# Tuning a minibinder against a dinitrogenase cofactor biosynthesis protein

The target is the dinitrogenase iron-molybdenum cofactor biosynthesis domain-containing protein from Nautiliaceae.

Target sequence: MKIAVPTSNEKTICEFIPFCKYFLLYDTETKQKKLINNPMFDIVKEKHIKKRDCGENALHTGEIIPPLLKNYDVELLIAQKLGEGMLDNLEVYNIKYKLTDEKEIEKVI

Starting binder sequence: QHHFRFRLSYAQLRFVLDEARQSDNYEDAMFYLDLVADNLDDNPSLSSSQRRRLRRAYRRIRRYLRRRFRGQLQ

The predicted pose of the binder on its target:
């Protein structure tokens, strides 16, 4: 099973997906871990830098992240919080999710 | 109007400060600090007590980061 967990440090679960640097991808069968860049972090930085020059809109995290995870064949997203738009799109892309109060990645993989 | 907003809750701002402190990249750390600074300037959902606590933590962490990355600031 291929699992994704948002993180900035590979050890703890990032509470707010747009503000974390990575997703940790974990394959439960091979025990392999892979770190991919979170495009939301780049988008947030870009919008923050340009905030004085143009109007800004919502981040569209729920529209961007599910297809990214699908491209990496992710089957399960484990996170502390997910918004309604994210949940709807995870279901559209047939990606399961699990909400947790746990903070340490090793405890949920 | 001006519609771009990273208005964060107190808990979210504490998280962002922790991310700044733990960052191993000065540019990313400063981005996190700038996000907190924007909320200290313009976030009506923060109480006066929360704002003071965040400002103190912000200043402490900024000083720590500038010391930590001193060799890389040129």
């Amino acid at each position: 099973m291929k699992i994704a967990v948002p993180t900035s440090n590979e050890k703890t679960i990032c509470e707010f997906i747009p503000f974390c640097k990575y997703f940790l991808l974990y394959d439960t069968e091979t025990k392999q871990k892979k770190l991919i860049n979170n495009p939301m972090f780049d988008i947030v930085k870009e919008k923050h830098i340009k905030k004085r020059d143009c109007g800004e809109n919502a981040l569209h995290t729920g529209e961007i992240i599910p297809p990214l995870l699908k491209n990496y064949d992710v089957e399960l997203l484990i996170a502390q919080k997910l918004g309604e738009g994210m949940l709807d799109n995870l279901e559209v892309y047939n990606i399961k999710y699990k909400l947790t109060d746990e903070k340490e990645i090793e405890k949920v993989i | 109007q001006h519609h771009f907003r990273f208005r964060l809750s107190y808990a979210q701002l504490r998280f962002v400060l922790d991310e700044a402190r733990q960052s191993d990249n000065y540019e990313d750390a400063m981005f996190y600090l700038d996000l907190v600074a924007d909320n200290l300037d313009d976030n009506p959902s923060l109480s006066s007590s929360q704002r003071r606590r965040l400002r103190r933590a912000y200043r402490r962490i900024r000083r720590y980061l500038r010391r930590r990355f001193r060799g890389q600031l040129q």

Every structure and every verdict on binding here comes from prediction, not measurement.

## Round 1: Asp28Leu + Asp34Glu

The starting binder is the first template, and both mutations fall in its helix 2. Asp28 forms salt bridges with target Lys21 and Lys45 and touches Phe41, while binder Asp34 rests against target His48.

The variant ranks far lower, with no reliable bound structure, and is dropped. Leucine cannot pair with the lysines, a plausible cost, though the longer acid at position 34 may contribute.

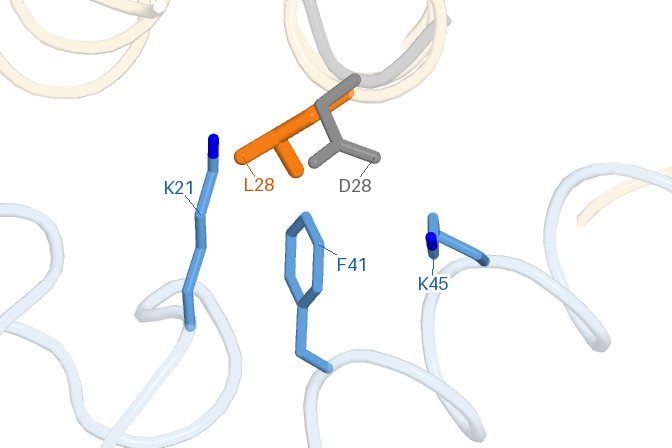
Asp28Leu laid onto the earlier pose near target Lys21, Phe41 and Lys45, with the old side chain gray, the new one orange and target residues blue. Each close-up shows one of several predicted models, with close polar atoms joined by dashes; the discussion ignores those that don't recur across predictions.

## Round 2: Leu35Lys + Asp38Pro

Further along helix 2, Leu35 lies against target Phe19, and Asp38 forms a salt bridge with target Lys51.

The pair is computed to be strongly unfavorable, so the template stands. The model finds no convincing placement. Lysine brings charge to a nonpolar contact, while proline removes an acid and tends to break helices; either could be responsible.

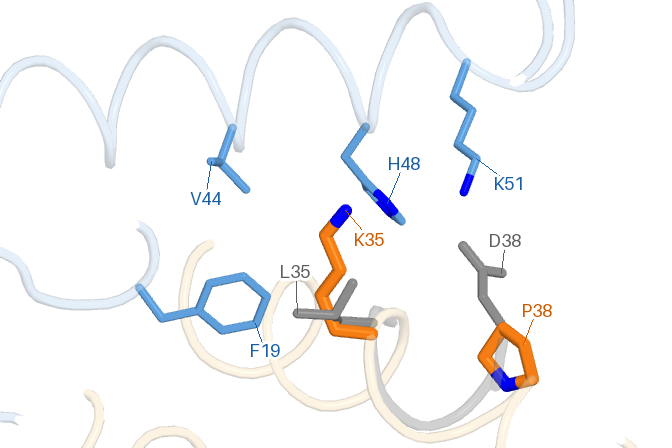
Leu35Lys + Asp38Pro with target Phe19, Val44, His48 and Lys51.

## Round 3: Gln12Glu

Gln12, in helix 1, touches target Phe16. The mutation turns its amide into an acid of nearly the same shape.

This design comes out ahead in the prediction and becomes the template. Glu12 keeps the same contact. Binder Val16 now reaches target Phe19, while binder Phe4 and Phe6 lose target Glu56 and Phe19, respectively. A small shift in seating may help, but no new salt bridge explains the gain.

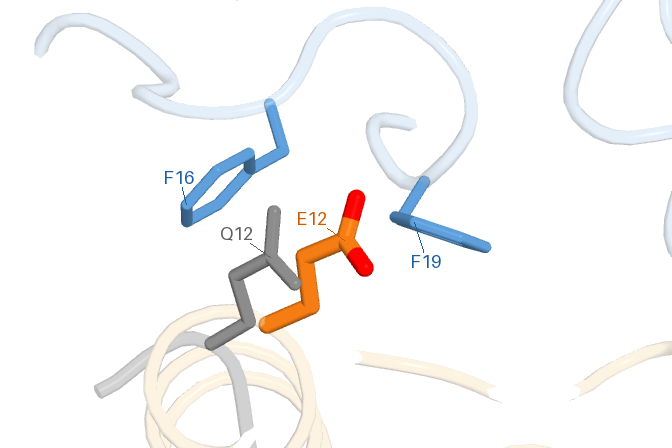
Gln12Glu beside target Phe16 and Phe19.

## Round 4: Phe6Val + Glu19Asp

Phe6, in the binder's N-terminal loop, contacts target Val44 and Leu59. Glu19, in helix 1, hydrogen-bonds to target Ser8.

By the model, the variant is much less likely to bind, and it is discarded. Its position on the target is uncertain. Both side chains keep their general character but shrink, so lost reach is a reasonable suspect.

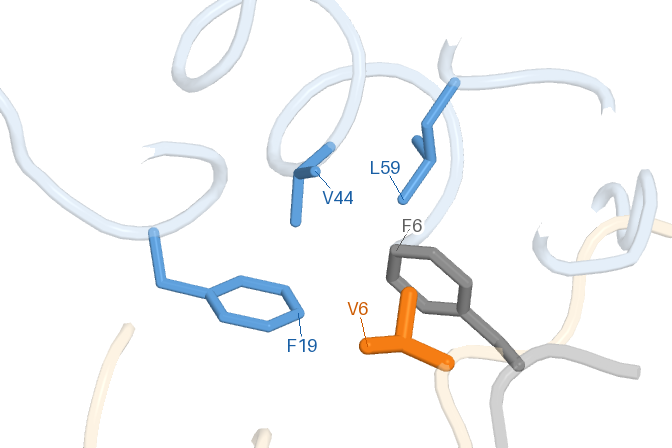
Phe6Val with target Phe19, Val44 and Leu59.

## Round 5: Phe31Val + Tyr32Ile

In helix 2, Phe31 sits against a helical patch of the target formed by Phe41, Val44, Lys45 and His48. Binder Tyr32 touches target Phe41 and hydrogen-bonds to the backbone of target Phe19.

The double mutant comes out far behind in the prediction and is set aside without a trustworthy pose. It probably loses both aromatic packing and the hydrogen bond, and two beta-branched residues may also weaken the helix.

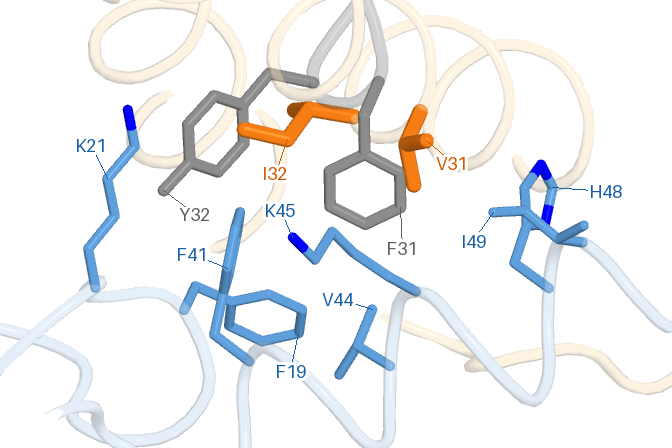
Phe31Val + Tyr32Ile among target Phe19, Phe41, Val44, Lys45 and His48.

## Round 6: Phe31Asp

Here Phe31 changes alone, placing a small acid where the ring meets target Phe41, Val44, Lys45 and His48.

Binding is predicted to be far weaker, and the template keeps Phe31. No dependable complex emerges. This single mutation suggests that the patch needs a broad nonpolar partner, despite the lysine nearby.

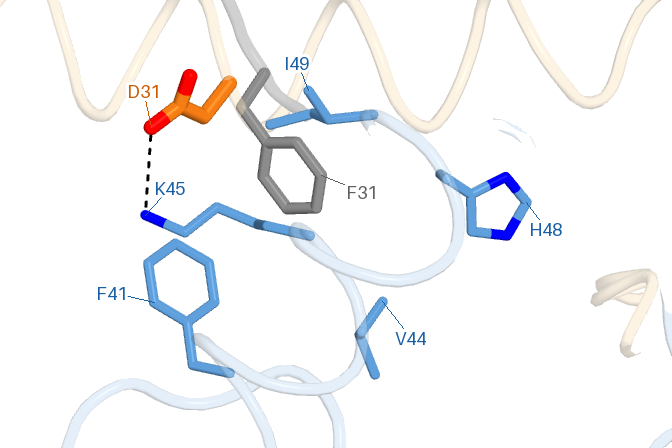
Phe31Asp facing target Phe41, Val44, Lys45, His48 and Ile49.

## Round 7: Phe6Ile + Tyr32Arg

These mutations replace the loop ring that touches target Val44 and Leu59, and the helix 2 tyrosine that engages target Phe41 and the Phe19 backbone.

The combination ranks higher, and both mutations enter the template. Ile6 contacts target Val44, Lys47, His48 and Cys54. Arg32 preserves both of tyrosine's interactions, probably because it too has a hydrogen-bond donor at the end of a long side chain.

Binder Asp38 gains a contact with target His48. Meanwhile, binder Asp28 loses target Phe41 and its Lys45 salt bridge, and binder Ser23 loses a hydrogen bond to target Lys21. Neither mutation can be credited alone.

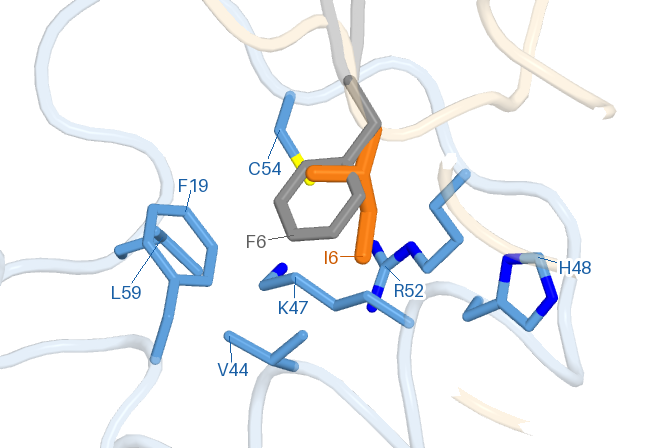
Phe6Ile with target Val44, Lys47, His48, Cys54 and Leu59.

## Round 8: Arg32Met + Asp34Leu

Both helix 2 residues make hydrogen bonds in this template: Arg32 to the target's Phe19 backbone, and Asp34 to target His48.

The change is computed to be highly unfavorable and is not kept. The model cannot place the binder with confidence. The nonpolar replacements offer bulk but cannot reproduce those bonds, which likely matters.

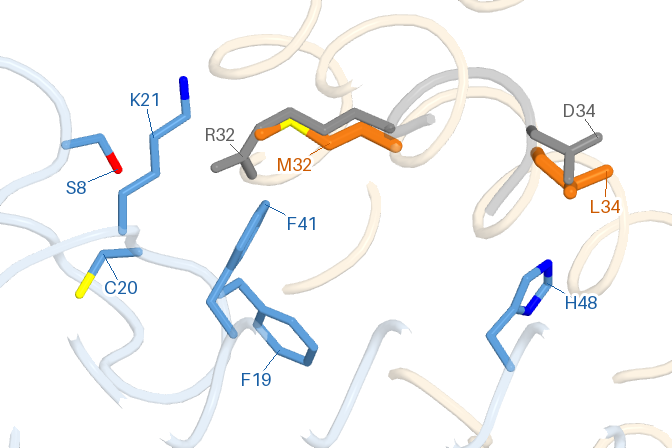
Arg32Met + Asp34Leu near target Phe19, Phe41 and His48.

## Round 9: Phe4Asp + Val16Trp

Loop residue Phe4 lies along target Lys51 and Arg52, pairing backbone to backbone with both. Val16, in helix 1, touches target Phe19.

This variant ranks far below the template, which stays. Trp16 reaches target Phe19, Phe41 and Val44, while Asp4 still touches target Arg52 but moves its backbone bond to target Asp53. Binder Ile6 loses target Lys47, and binder Asp28 regains its bridge to target Lys45. Added contacts do not guarantee improvement: the large indole or the shifted loop may disturb the fit.

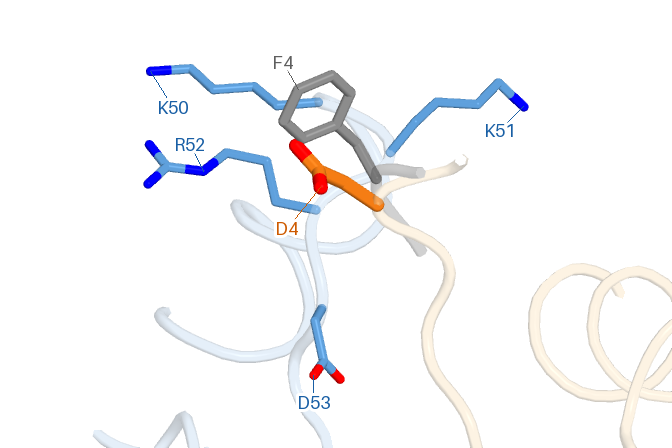
Phe4Asp alongside target Lys50, Lys51, Arg52 and Asp53.

## Round 10: Leu73Ile

Leu73 sits in the binder's C-terminal tail and has no lasting contact with the target.

The prediction is essentially unchanged, and the template retains leucine. Isoleucine finds no steady partner either, so this conservative swap probably goes unfelt at the interface.

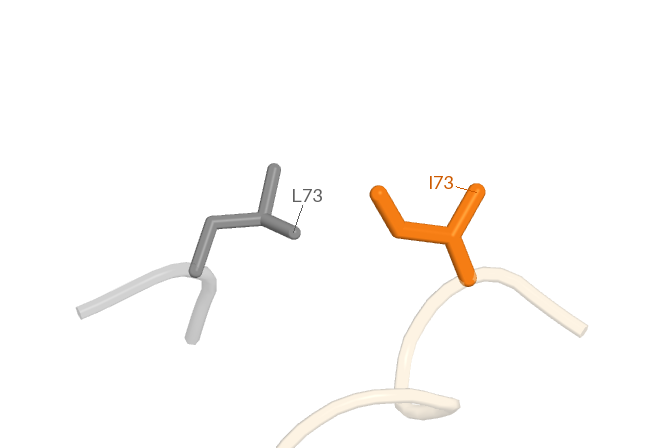
Leu73Ile, with the old binder laid onto the new pose and no target residue close enough to draw.

## Round 11: Arg5Tyr + Leu8Val

In the N-terminal loop, Arg5 only grazes the target stretch from Lys51 to Cys54, while Leu8 rests on target Phe19.

The variant is predicted to bind more weakly and is dropped. Tyr5 has no stable contact, and Val8 meets target Cys54 instead of Phe19. Binder Ile6 loses target Val44 and Lys47, binder Phe4 loses its backbone bond to target Lys51, and binder Glu12 sits near the like-charged target Glu56. The whole loop appears to seat less well.

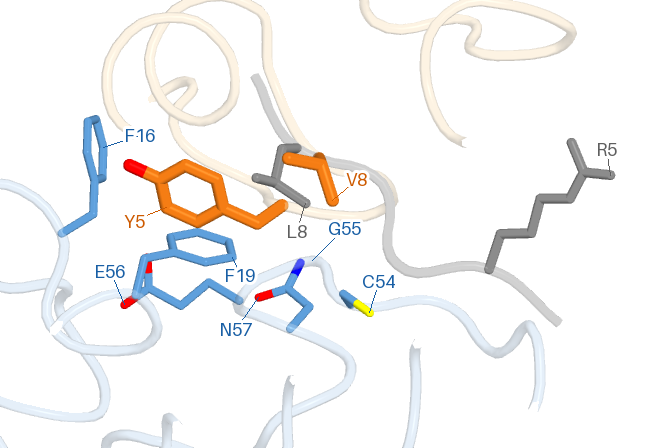
Arg5Tyr + Leu8Val, with the old binder laid onto the new pose, near target Phe16, Phe19, Cys54 and Glu56.

## Round 12: Asp28Tyr + Asp34His

Two helix 2 acids give way to rings. Asp28 touches target Lys21, and Asp34 hydrogen-bonds to target His48.

The model rates binding as far less likely and offers no reliable pose, so both aspartates remain. As in round 1, the same two positions change together; losing negative charge beside the target's lysines is one possible cause.

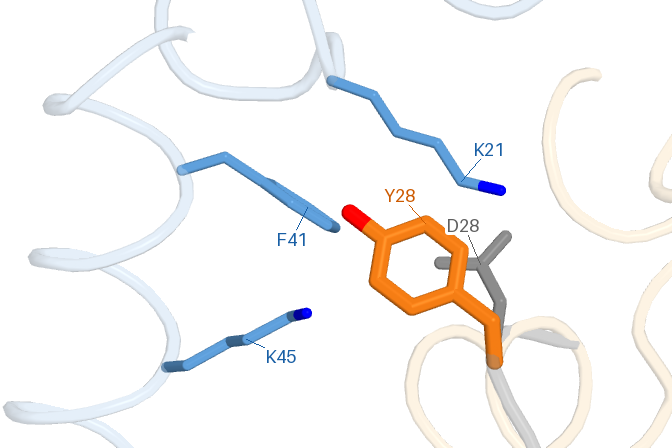
Asp28Tyr laid onto the earlier pose beside target Lys21, Phe41 and Lys45.

## Round 13: Phe4Pro + Arg5Phe

Phe4 makes the loop's backbone bonds to target Lys51 and Arg52, and binder Arg5 brushes the same stretch.

The pair ranks about level with the template and is not adopted. Pro4 has no steady contact, but Phe5 meets target Lys47. Binder Asp38 gains a hydrogen bond to target His48 as binder Ile6 loses that residue. Gains may offset losses, and the Phe4 contacts appear dispensable.

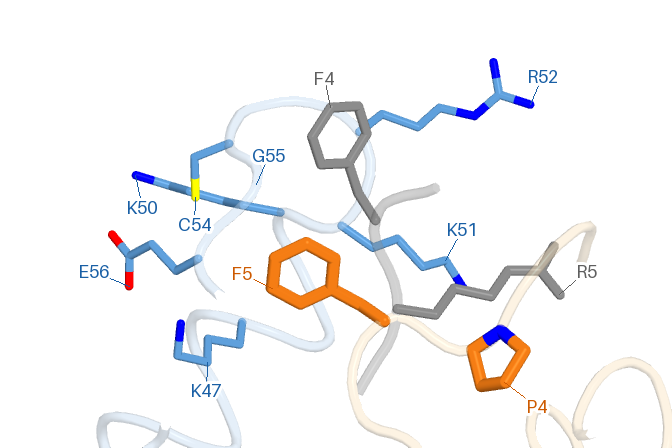
Phe4Pro + Arg5Phe with target Lys47, Lys51, Arg52 and Cys54.

## Round 14: Phe4Asp + Phe15Val

Phe4 again leaves its place against target Lys51 and Arg52. Phe15, in helix 1, spans target Cys14, Glu15, Phe16 and Phe19.

In the prediction this design falls far behind, with no credible placement, and the template holds. Valine probably cannot cover the surface that Phe15 does. However, Phe4Asp also features in the large loss of round 9, so either mutation could be responsible.

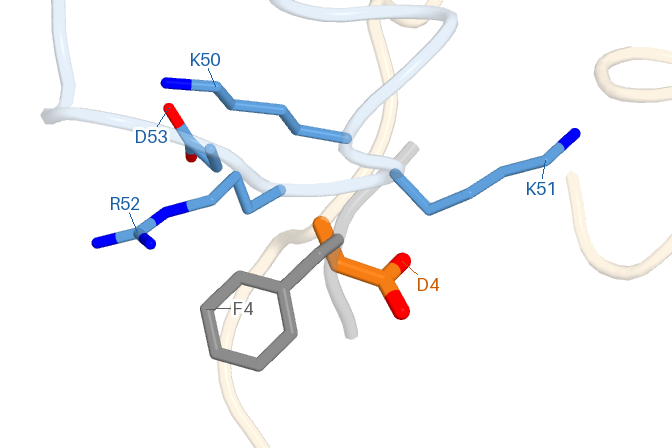
Phe4Asp near target Lys50, Lys51, Arg52 and Asp53.

## Round 15: Glu12Leu + Arg32Leu

Glu12, in helix 1, lies against target Phe16 and Phe19. Arg32, in helix 2, touches target Phe41 and bonds to the Phe19 backbone.

The two leucines are computed to be very unfavorable and are discarded. The bound arrangement is uncertain. Isoleucine, methionine and leucine at position 32 have now all accompanied large losses, suggesting a need for a donor, although each came with a second mutation.

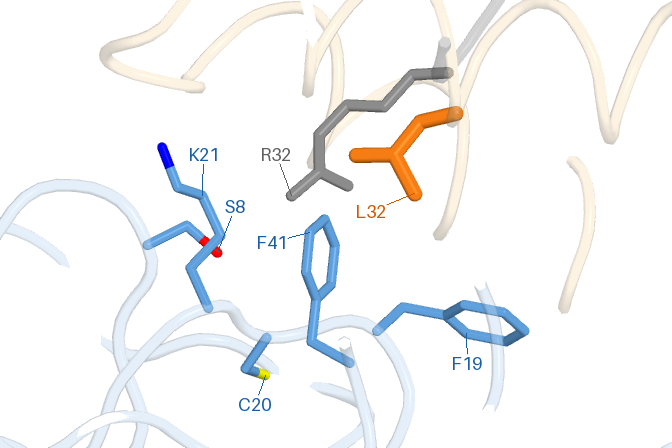
Arg32Leu with target Ser8, Phe19, Cys20, Lys21 and Phe41.

## Round 16: Glu12Asn

This mutation shortens and neutralizes the helix 1 side chain that rests on target Phe16 and Phe19.

Much weaker binding is predicted, so Glu12 stays. Asn12 keeps target Phe16 and hydrogen-bonds to target Lys81, but both it and binder Phe15 lose target Phe19. The backbone bond from binder Phe4 to target Lys51 also gives way to one with target Asp53. Since glutamine also ranks below glutamate, charge probably matters, and length may too.

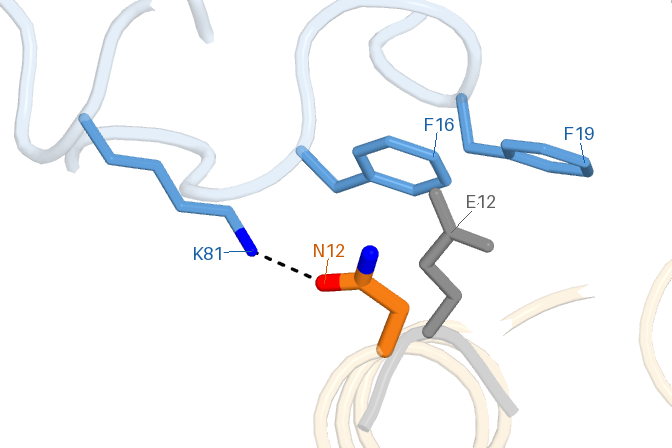
Glu12Asn with target Phe16, Phe19 and Lys81.

## Round 17: Leu13Ala + Asp42Tyr

Neither Leu13, in helix 1, nor Asp42, in helix 2, touches the target consistently.

The variant is predicted to bind more tightly and becomes the template. Neither new residue makes a steady contact, so the contacts do not explain the gain.

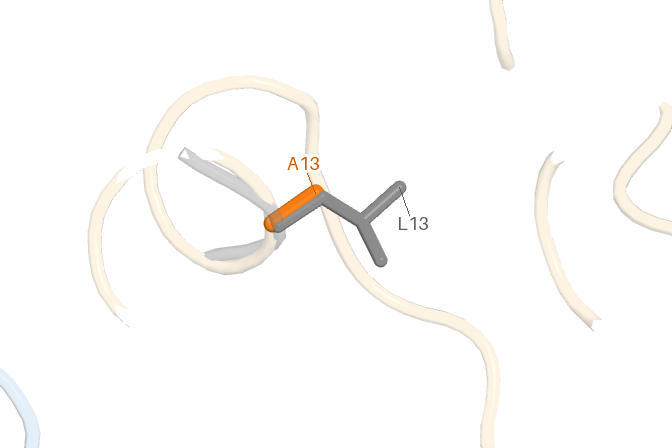
Leu13Ala, with no target residue near enough to draw.

## Round 18: Phe4Pro + Arg5Lys

In this template's loop, Phe4 touches target Cys54. Arg5 rests on target Lys51 and makes a backbone hydrogen bond to target Asn57.

The pair is computed to be favorable and is carried forward. Pro4 only skims the target, but Lys5 hydrogen-bonds to the backbones of target His48 and Lys50 and lies against His48 and Arg52, despite the latter's like charge. Binder His3 gains a backbone hydrogen bond to target Arg52, and binder Leu35 reaches target Val44. At target His48, binder Asp34 trades its hydrogen bond for packing, and binder Asp38 loses contact.

Proline may stiffen the loop while lysine supplies a donor that Phe5 lacked in round 13, though the templates differ.

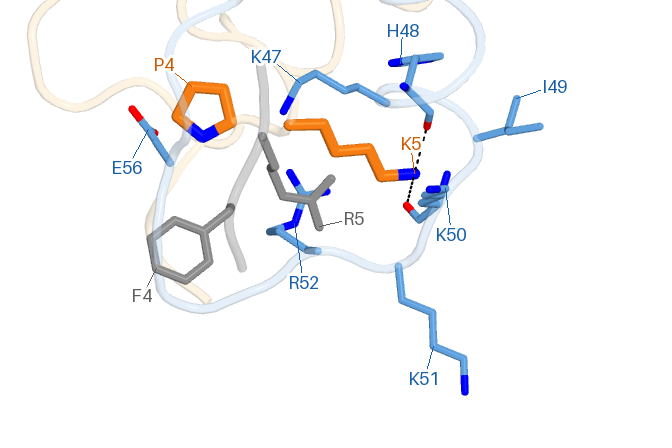
Phe4Pro + Arg5Lys with target His48, Lys50, Lys51, Arg52 and Glu56.

## The final design

The best design carries Phe4Pro + Arg5Lys + Phe6Ile + Gln12Glu + Leu13Ala + Tyr32Arg + Asp42Tyr. It ranks far higher than the start, with a confidently predicted interface.

Final binder sequence: QHHPKIRLSYAEARFVLDEARQSDNYEDAMFRLDLVADNLDYNPSLSSSQRRRLRRAYRRIRRYLRRRFRGQLQ

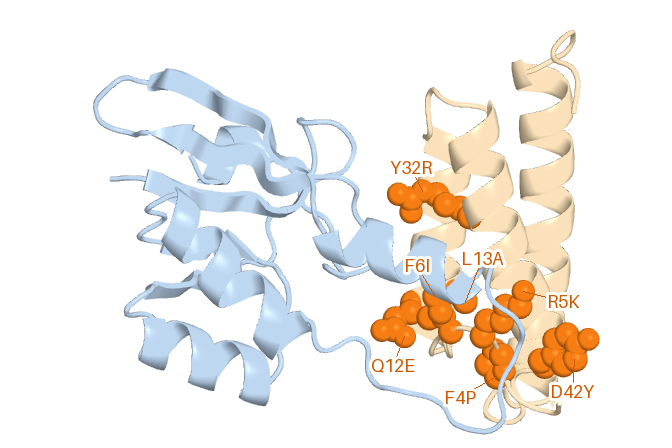
The final complex, with the target pale blue, the binder pale orange and side chains that differ from the start as orange spheres.

## What this target wants from a binder

The predictions favor nonpolar cover for two target patches. Binder Phe15, supported by Leu8 and Val16, covers the area around target Phe16 and Phe19. Binder Phe31, supported by Leu35, covers the target helix bearing Phe41, Val44 and His48. Single mutations give the firmest evidence, favoring phenylalanine over aspartate at binder position 31, and glutamate over either amide at 12.

Around this core, the favored binder has a long donor at 32 for the target's Phe19 backbone, and Glu19 for target Ser8. Its Asp28 and Asp38 pair with target Lys21 and Arg52, and its Tyr42 also touches that arginine. Its loop does well with Pro4 beside a hydrogen-bonding Lys5 and a nonpolar Ile6, while its Arg7 pairs with target Glu56.

Paired mutations support more tentative warnings. In the binder, the predictions disfavor valine at 6, 8, 15 or 31, aspartate at 4 or 19, tryptophan at 16, purely nonpolar residues at 32, replacing the aspartates at 28 and 34, and lysine at 35 with proline at 38.